# A nanobody against UPF0102 protein ENI65_10930

The nanobody covered one face of a helix, the neighbouring strands and loops, and the acidic C-terminal tail of its target, UPF0102 protein ENI65_10930 from unclassified Gammaproteobacteria. All structures and changes in binding were computed, not measured.

Target sequence: MDKSEIGQQAEKRACQFLQQKGFMLRQCNYRCKQGEIDLVMQDADVLVFVEVRYRKSEYFGSGAETIDSRKQKKLILSANHYLSTQAKHDHACRFDVVSLSGPLQSCTIDWIPDAFD

Starting nanobody: QVQLVESGGGLVQAGGSLRLSCAASRRILRGYAMAWFRQAPGKEREFVAKISSAGTRTTYGDSVKGRFTISRDNAEYLVYLQMDSLKPEDTAVYYCAAGPFGPGGTSPDGVDYWGQGTQVTVSS

Predicted starting complex, target first:
């Protein structure tokens, strides 16, 4: 509830972008004691856990769009909690990053599918 | 508990092929990138290949690119390494490993879980 208006709009833009790719929204802002997941989407039979990142600057540094291994572990733990409590079937899963940069109404979207490597 | 168990190692003639398998013991490895490393006697563990959590992105060490193929079956919690055109320098213990490694990461320091290893011996 207390997310900034900018953060909520960035997540909405990321969700709309992925829906145009054919994803279905399952849940937004999933939270558990291990952490949170910005978007839980589905692409065919695959559950896609999405981290949304927003920067007002359009600069792309070599590491700016990446998730370090500690953040990856938190997201994996949160996704496993979702799978054990919310999912009814044994889905394959994937982690994506959607980075938005620049003005929200005309932002650049950099989508990194299957970003955990 | 997370356990990784390799199989499929053995003795093969140069030019031959082997397929290694890695089985995970727990569903919670869903979401991890998976990798193969190898270690020859007296050497450090060397990155061989890694595959992203959903299996759509792969990375190979220079010495094996074009000869080895990593794949995974997430429904069965299996990871494979198809090794073709084997050379005596491929002789090593091969380890299954689970990340997360991070983008471009190929260091053994980034591994959370290691298998016990399987011996591959390539005779000339």
């Amino acid at each position: 509830m207390d997310k900034s208006e900018i953060g909520q709009q960035a997540e909405k833009r990321a969700c709309q972008f992925l829906q145009q790719k054919g994803f279905m929204l399952r849940q937004c802002n999933y939270r558990c004691k291990q952490g949170e997941i910005d978007l839980v989407m589905q692409d065919a039979d695959v559950l896609v856990f999405v981290e949304v990142r927003y920067r007002k600057s359009e600069y792309f540094g070599s590491g700016a769009e990446t998730i370090d291994s500690r953040k990856q572990k938190k997201l994996i733990l949160s996704a496993n909690h979702y799978l054990s409590t919310q999912a009814k079937h044994d889905h394959a899963c994937r982690f994506d990053v959607v980075s938005l940069s620049g003005p929200l109404q005309s932002c650049t979207i950099d989508w990194i599918p299957d970003a955990f490597d | 508990q997370v356990q990784l168990v390799e199989s499929g190692g053995g003795l093969v003639q140069a030019g031959g092929s082997l397929r290694l398998s890695c089985a995970a013991s727990r569903r919670i490895l869903r979401g991890y990138a998976m990798a193969w490393f190898r270690q020859a006697p007296g050497k450090e563990r060397e990155f061989v290949a890694k595959i992203s959590s959903a299996g759509t992105r792969t990375t190979y060490g220079d010495s094996v690119k074009g000869r080895f193929t990593i794949s995974r079956d997430n429904a069965e919690y299996l990871v494979y390494l198809q090794m073709d055109s084997l050379k005596p320098e491929d002789t090593a213990v091969y380890y299954c490993a689970a990340g997360p490694f991070g983008p471009g990461g190929t260091s053994p320091d980034g591994v959370d879980y290691w298998g016990q290893g399987t011996q591959v011996t390539v005779s000339s």

Numbering runs sequentially along each chain, not by an antibody scheme. The starting nanobody was the first running best.

1. G102P replaced a CDR3 glycine that grazed target Gln72 and Asp117. Given this replacement, the binder was predicted to bind worse. No reliable pose emerged, but proline may have restricted a backbone that needed glycine's freedom.

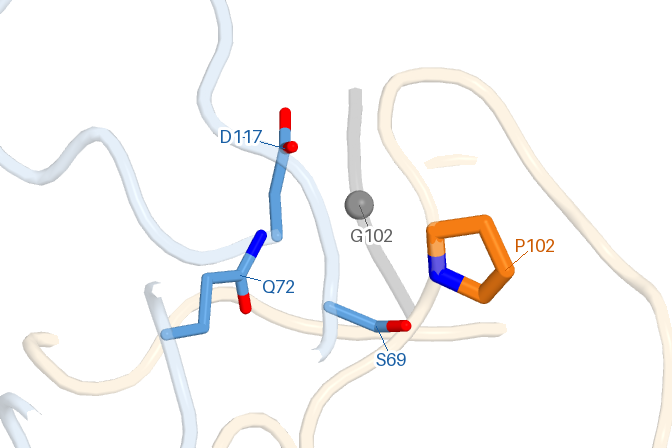
G102P, with the old side chain in gray, the new in orange, and target Ser69, Gln72 and Asp117 in blue. Each close-up shows one of several predicted models, with close polar atoms joined by dashes; the discussion ignores those that don't recur across predictions.

2. R30T+F101Y changed two loops. In CDR1, Arg30 had a salt bridge to target Asp90, a hydrogen bond to the His91 backbone and contact with Cys93; in CDR3, Phe101 lay against target Asp117. For this pair, the prediction was much looser binding. The complex was too uncertain to interpret, and neither replacement could be blamed alone.

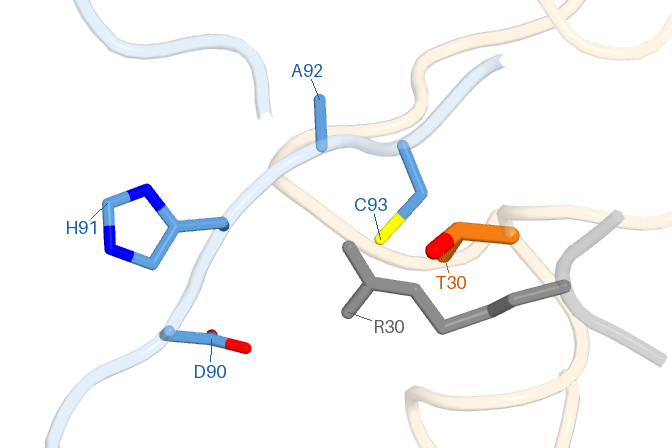
R30T beside target Asp90, His91 and Cys93.

3. S53L replaced a CDR2 serine that hydrogen-bonded to target Asp114 and paired backbone to backbone with Phe116. Predicted binding worsened sharply. The model gave no dependable contacts, though leucine was plausibly too large where the chains ran so close.

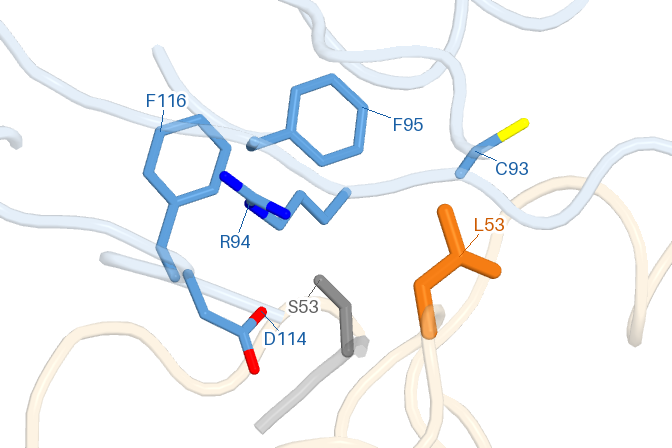
S53L beside target Phe95, Asp114 and Phe116.

4. P100R replaced a CDR3 proline resting on Ser69, Gln72 and Lys73 of the target helix. With arginine there, the binder was expected to bind far worse. Its placement was uncertain; a long, positive side chain probably suited neither the space nor the nearby lysine.

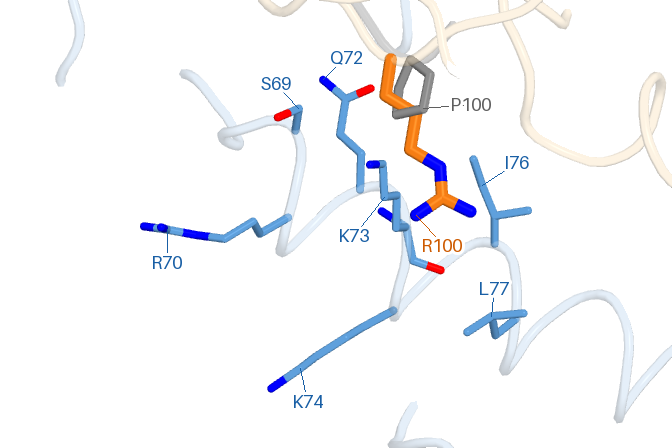
P100R laid onto the earlier design's pose, with target Ser69, Gln72 and Lys73.

5. T56N changed a CDR2 threonine that hydrogen-bonded to target Asp114 through both backbone and side chain. Here the computed binding was much looser, with no trustworthy pose. Asparagine, although polar, may have been unable to reproduce the hydroxyl's geometry.

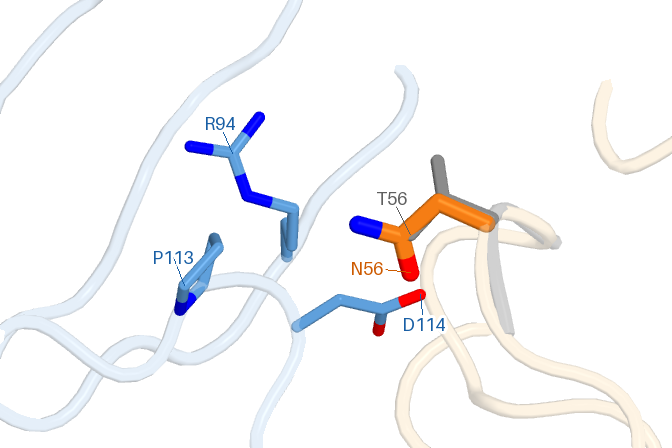
T56N laid onto the earlier design's pose, with target Arg94, Pro113 and Asp114.

6. G31V replaced a CDR1 glycine that only brushed target Ile76, Phe95 and Phe116. Predicted binding improved greatly, and this variant became the running best. Val31 nestled against target Ile76, Asn80 and Phe95, probably filling a largely hydrophobic hollow. Elsewhere, binder Arg27 gained a backbone hydrogen bond to target Asn80, and binder Lys50 a salt bridge to target Asp117.

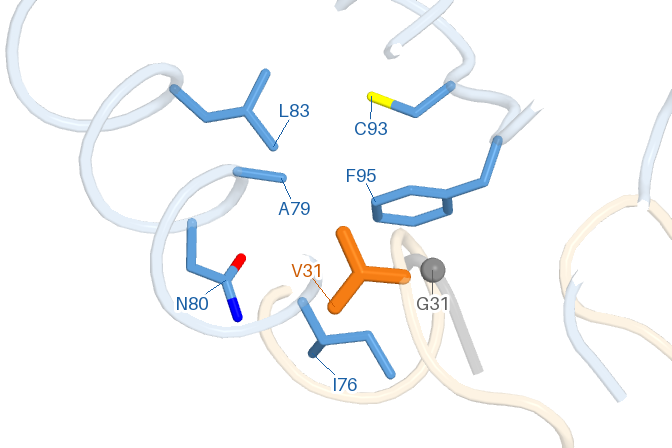
G31V beside target Ile76, Asn80 and Phe95.

7. R27Y+K50Q replaced CDR1 Arg27, whose backbone bonded to target Asn80, and CDR2 Lys50, which touched and paired charges with target Asp117. Given both, the binder was predicted to bind far worse. No clear pose resulted. Losing the lysine's charge was a plausible cause, but the tyrosine could also have contributed.

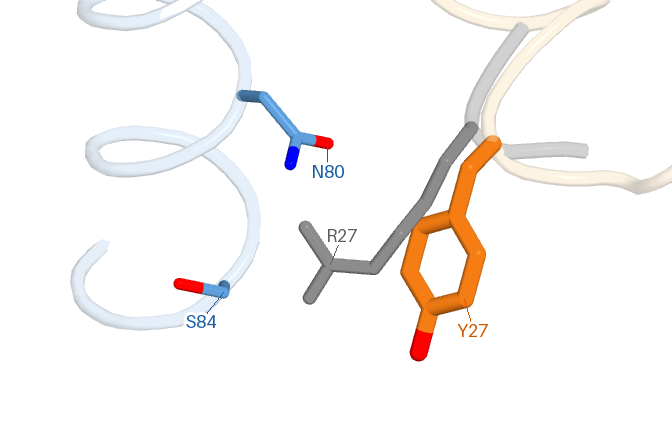
R27Y beside target Asn80 and Ser84.

8. R57T shortened a CDR2 arginine that hydrogen-bonded to the backbone of target Pro113 and Asp114. For this variant, modelled binding was much looser. Thr57 only skimmed target Asp114 and Asp117, and the bond from binder Arg27 to target Asn80 disappeared. Threonine probably lacked the reach to engage the target backbone.

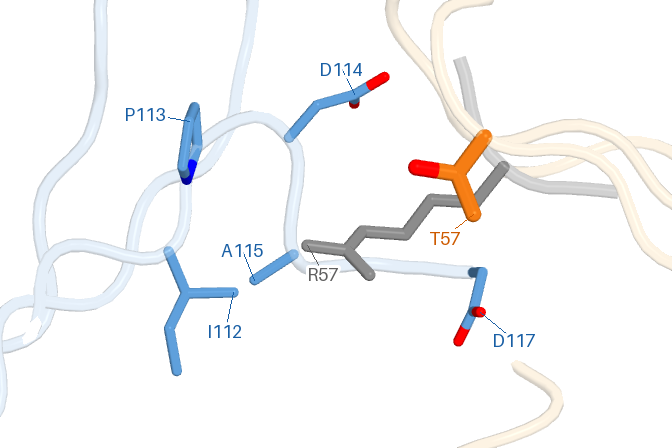
R57T beside target Pro113, Asp114 and Asp117.

9. F101H replaced the CDR3 phenylalanine, which in the running best lay against target Asp117 and shared a backbone hydrogen bond with it. Computed binding worsened greatly. The new contacts could not be established, but a smaller, more polar ring may have supported the loop less well.

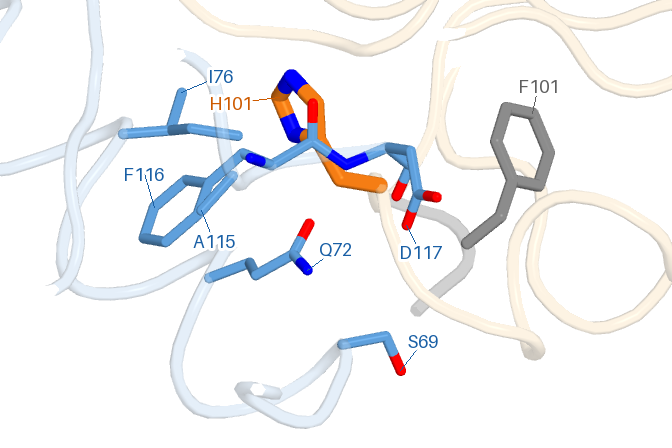
F101H laid onto the earlier design's pose, with target Gln72, Phe116 and Asp117.

10. D112Y replaced a CDR3 aspartate that leaned on target Lys73 and formed a salt bridge with it. With tyrosine, the binder was expected to bind far worse. The pose was unresolved, but removing the negative charge opposite that lysine was a likely cause.

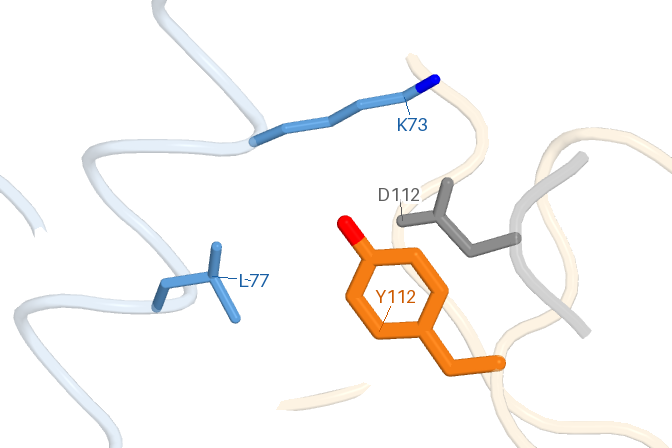
D112Y beside target Lys73 and Leu77.

11. F101G removed the ring from the CDR3 residue that contacted target Asp117 and bonded to its backbone. The prediction in this case was much looser binding. Gly101 scarcely reached target Ser69. Binder Gly102 lost its backbone bond to target Asp117, binder Pro100 its contact with target Ser69, and binder Arg27 its bond to target Asn80. These wider losses suggested that phenylalanine helped hold CDR3 in shape.

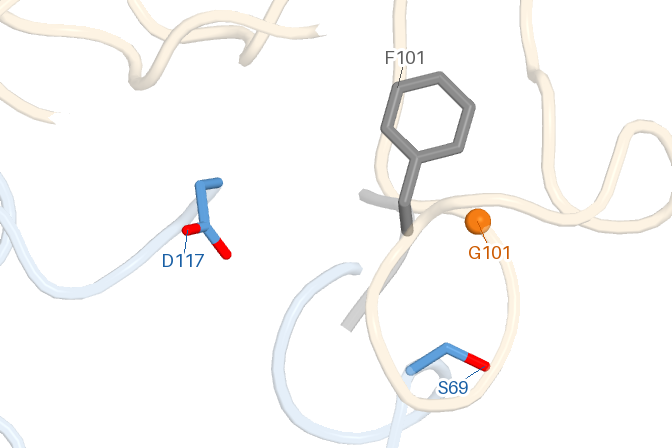
F101G beside target Ser69 and Asp117.

12. P100A replaced the CDR3 proline, which by then sat against target Ser69, Gln72, Lys73 and Ile76. Predicted binding improved, and P100A joined G31V in the running best. Ala100 still touched target Gln72 and Lys73, and its backbone hydrogen-bonded to Ser69. Binder Asp109 and Gly110 also gained backbone bonds to target Lys73. Unlike proline, alanine has a backbone NH to donate, and it probably supplied this without the bulk and charge of arginine.

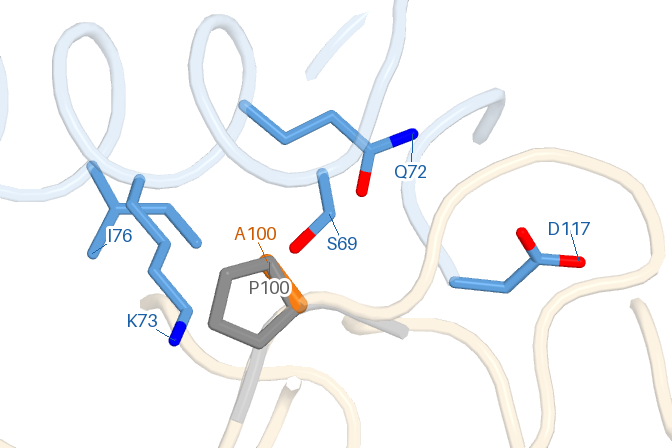
P100A beside target Ser69, Gln72 and Lys73.

13. S52L+G102S changed CDR2 Ser52, which hydrogen-bonded to target Asp114 and touched Asp117, and CDR3 Gly102, which paired with the backbone of that same Asp117. Given the two, the binder was predicted to bind far worse, and it could not be placed with confidence. The lost hydroxyl, the leucine's bulk or a side chain at binder position 102 could each have been responsible.

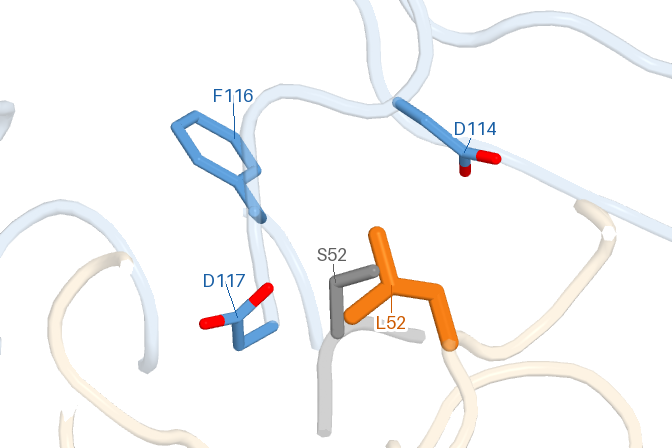
S52L beside target Asp114, Phe116 and Asp117.

14. P103L+D109E altered two CDR3 residues. Pro103 had faint contact with target Ile67, Gln72 and Asp117, while the backbone of binder Asp109 bonded to target Lys73. For this combination, computed binding was looser. Leu103 rested on target Thr66 and binder Glu109 kept the backbone bond, so the contacts did not explain the decline.

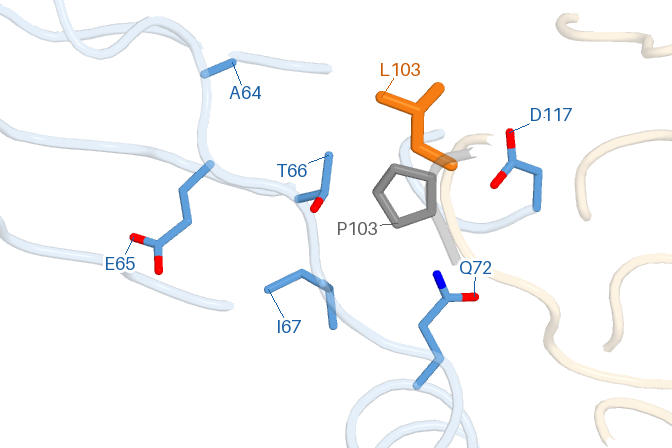
P103L beside target Thr66, Ile67 and Gln72.

15. S53T+R57K altered two CDR2 residues. Ser53 had bonded to target Asp114 and the Phe116 backbone, and binder Arg57 to the backbone of target Pro113 and Asp114. Modelled binding improved, and both replacements entered the running best. Thr53 gave up the bond to target Asp114, kept the Phe116 pairing and pressed against Phe95. Binder Lys57 retained only the bond to target Pro113. Threonine's added methyl may have helped by meeting the aromatic ring, though this variant alone could not separate the replacements.

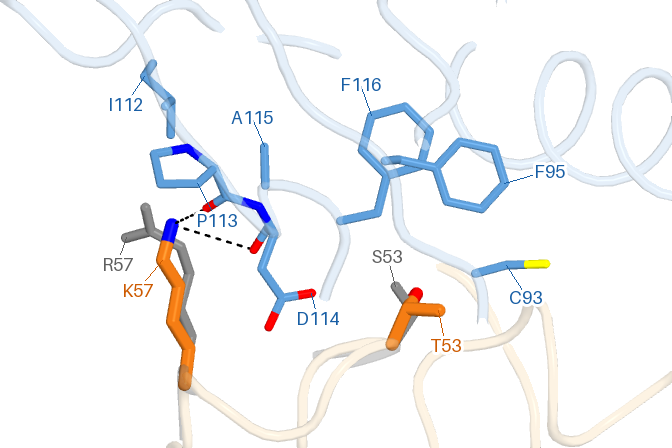
S53T+R57K beside target Phe95, Pro113, Asp114 and Phe116.

16. K57R restored arginine in place of the CDR2 lysine bonded to the backbone of target Pro113. With this reversal, the binder was expected to bind about as well, and the running best kept lysine. Arg57 bonded to the backbone of target Asp114 instead. Either long, positive side chain apparently served, which pointed to S53T as the source of the preceding gain.

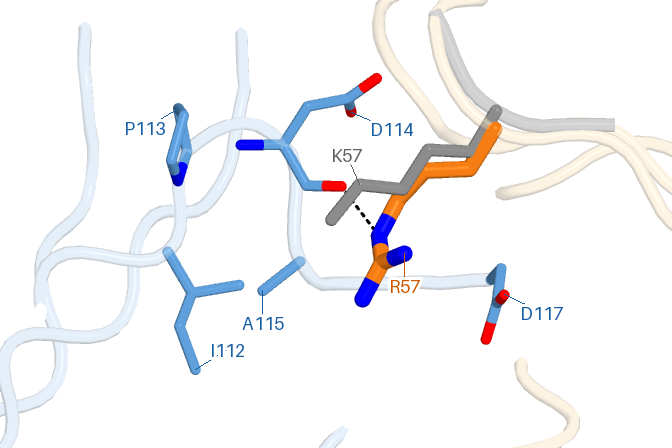
K57R beside target Pro113, Asp114 and Asp117.

The best design overall was variant 15, carrying G31V+S53T+R57K+P100A. It was predicted to bind far better than the starting nanobody, with a confidently modelled interface.

Final nanobody: QVQLVESGGGLVQAGGSLRLSCAASRRILRVYAMAWFRQAPGKEREFVAKISTAGTKTTYGDSVKGRFTISRDNAEYLVYLQMDSLKPEDTAVYYCAAGAFGPGGTSPDGVDYWGQGTQVTVSS

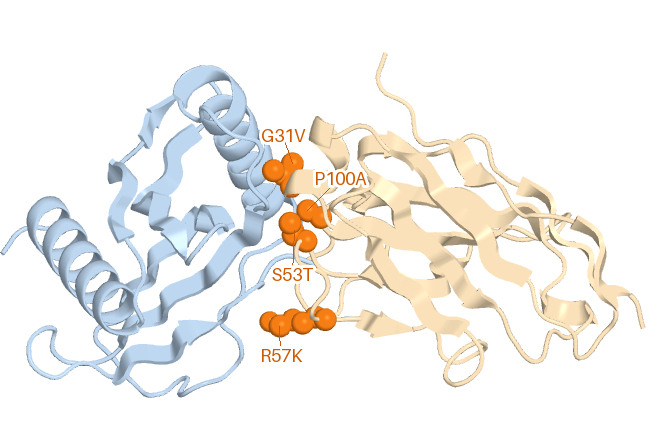
The whole final complex, with the target in pale blue, the binder in pale orange and the side chains that differ from the start as orange spheres.

The predictions favored compact side chains on the target's hydrophobic patch. Valine at binder position 31, against target Ile76 and Phe95, gave the largest gain. Threonine at binder position 53 also reached Phe95, whereas leucine there fared badly. Against the helix, the preference was for alanine over proline or arginine at binder position 100, and for aspartate over tyrosine at 112, opposite target Lys73.

Along the acidic tail, the predictions favored keeping the hydrogen bonds to target Asp114 from binder Ser52, Thr56 and the CDR2 backbone, with lysine or arginine at binder position 57. They also favored keeping binder Phe101 and Gly102, whose backbones paired with target Asp117. The salt bridges from binder Arg30 to target Asp90 and from binder Lys50 to target Asp117 looked worth preserving, although those binder residues, like Ser52, were only replaced alongside another. The changes to avoid were bulk where the backbones met, a short side chain at binder position 57, and the loss of a well-placed hydroxyl, charge or phenyl ring.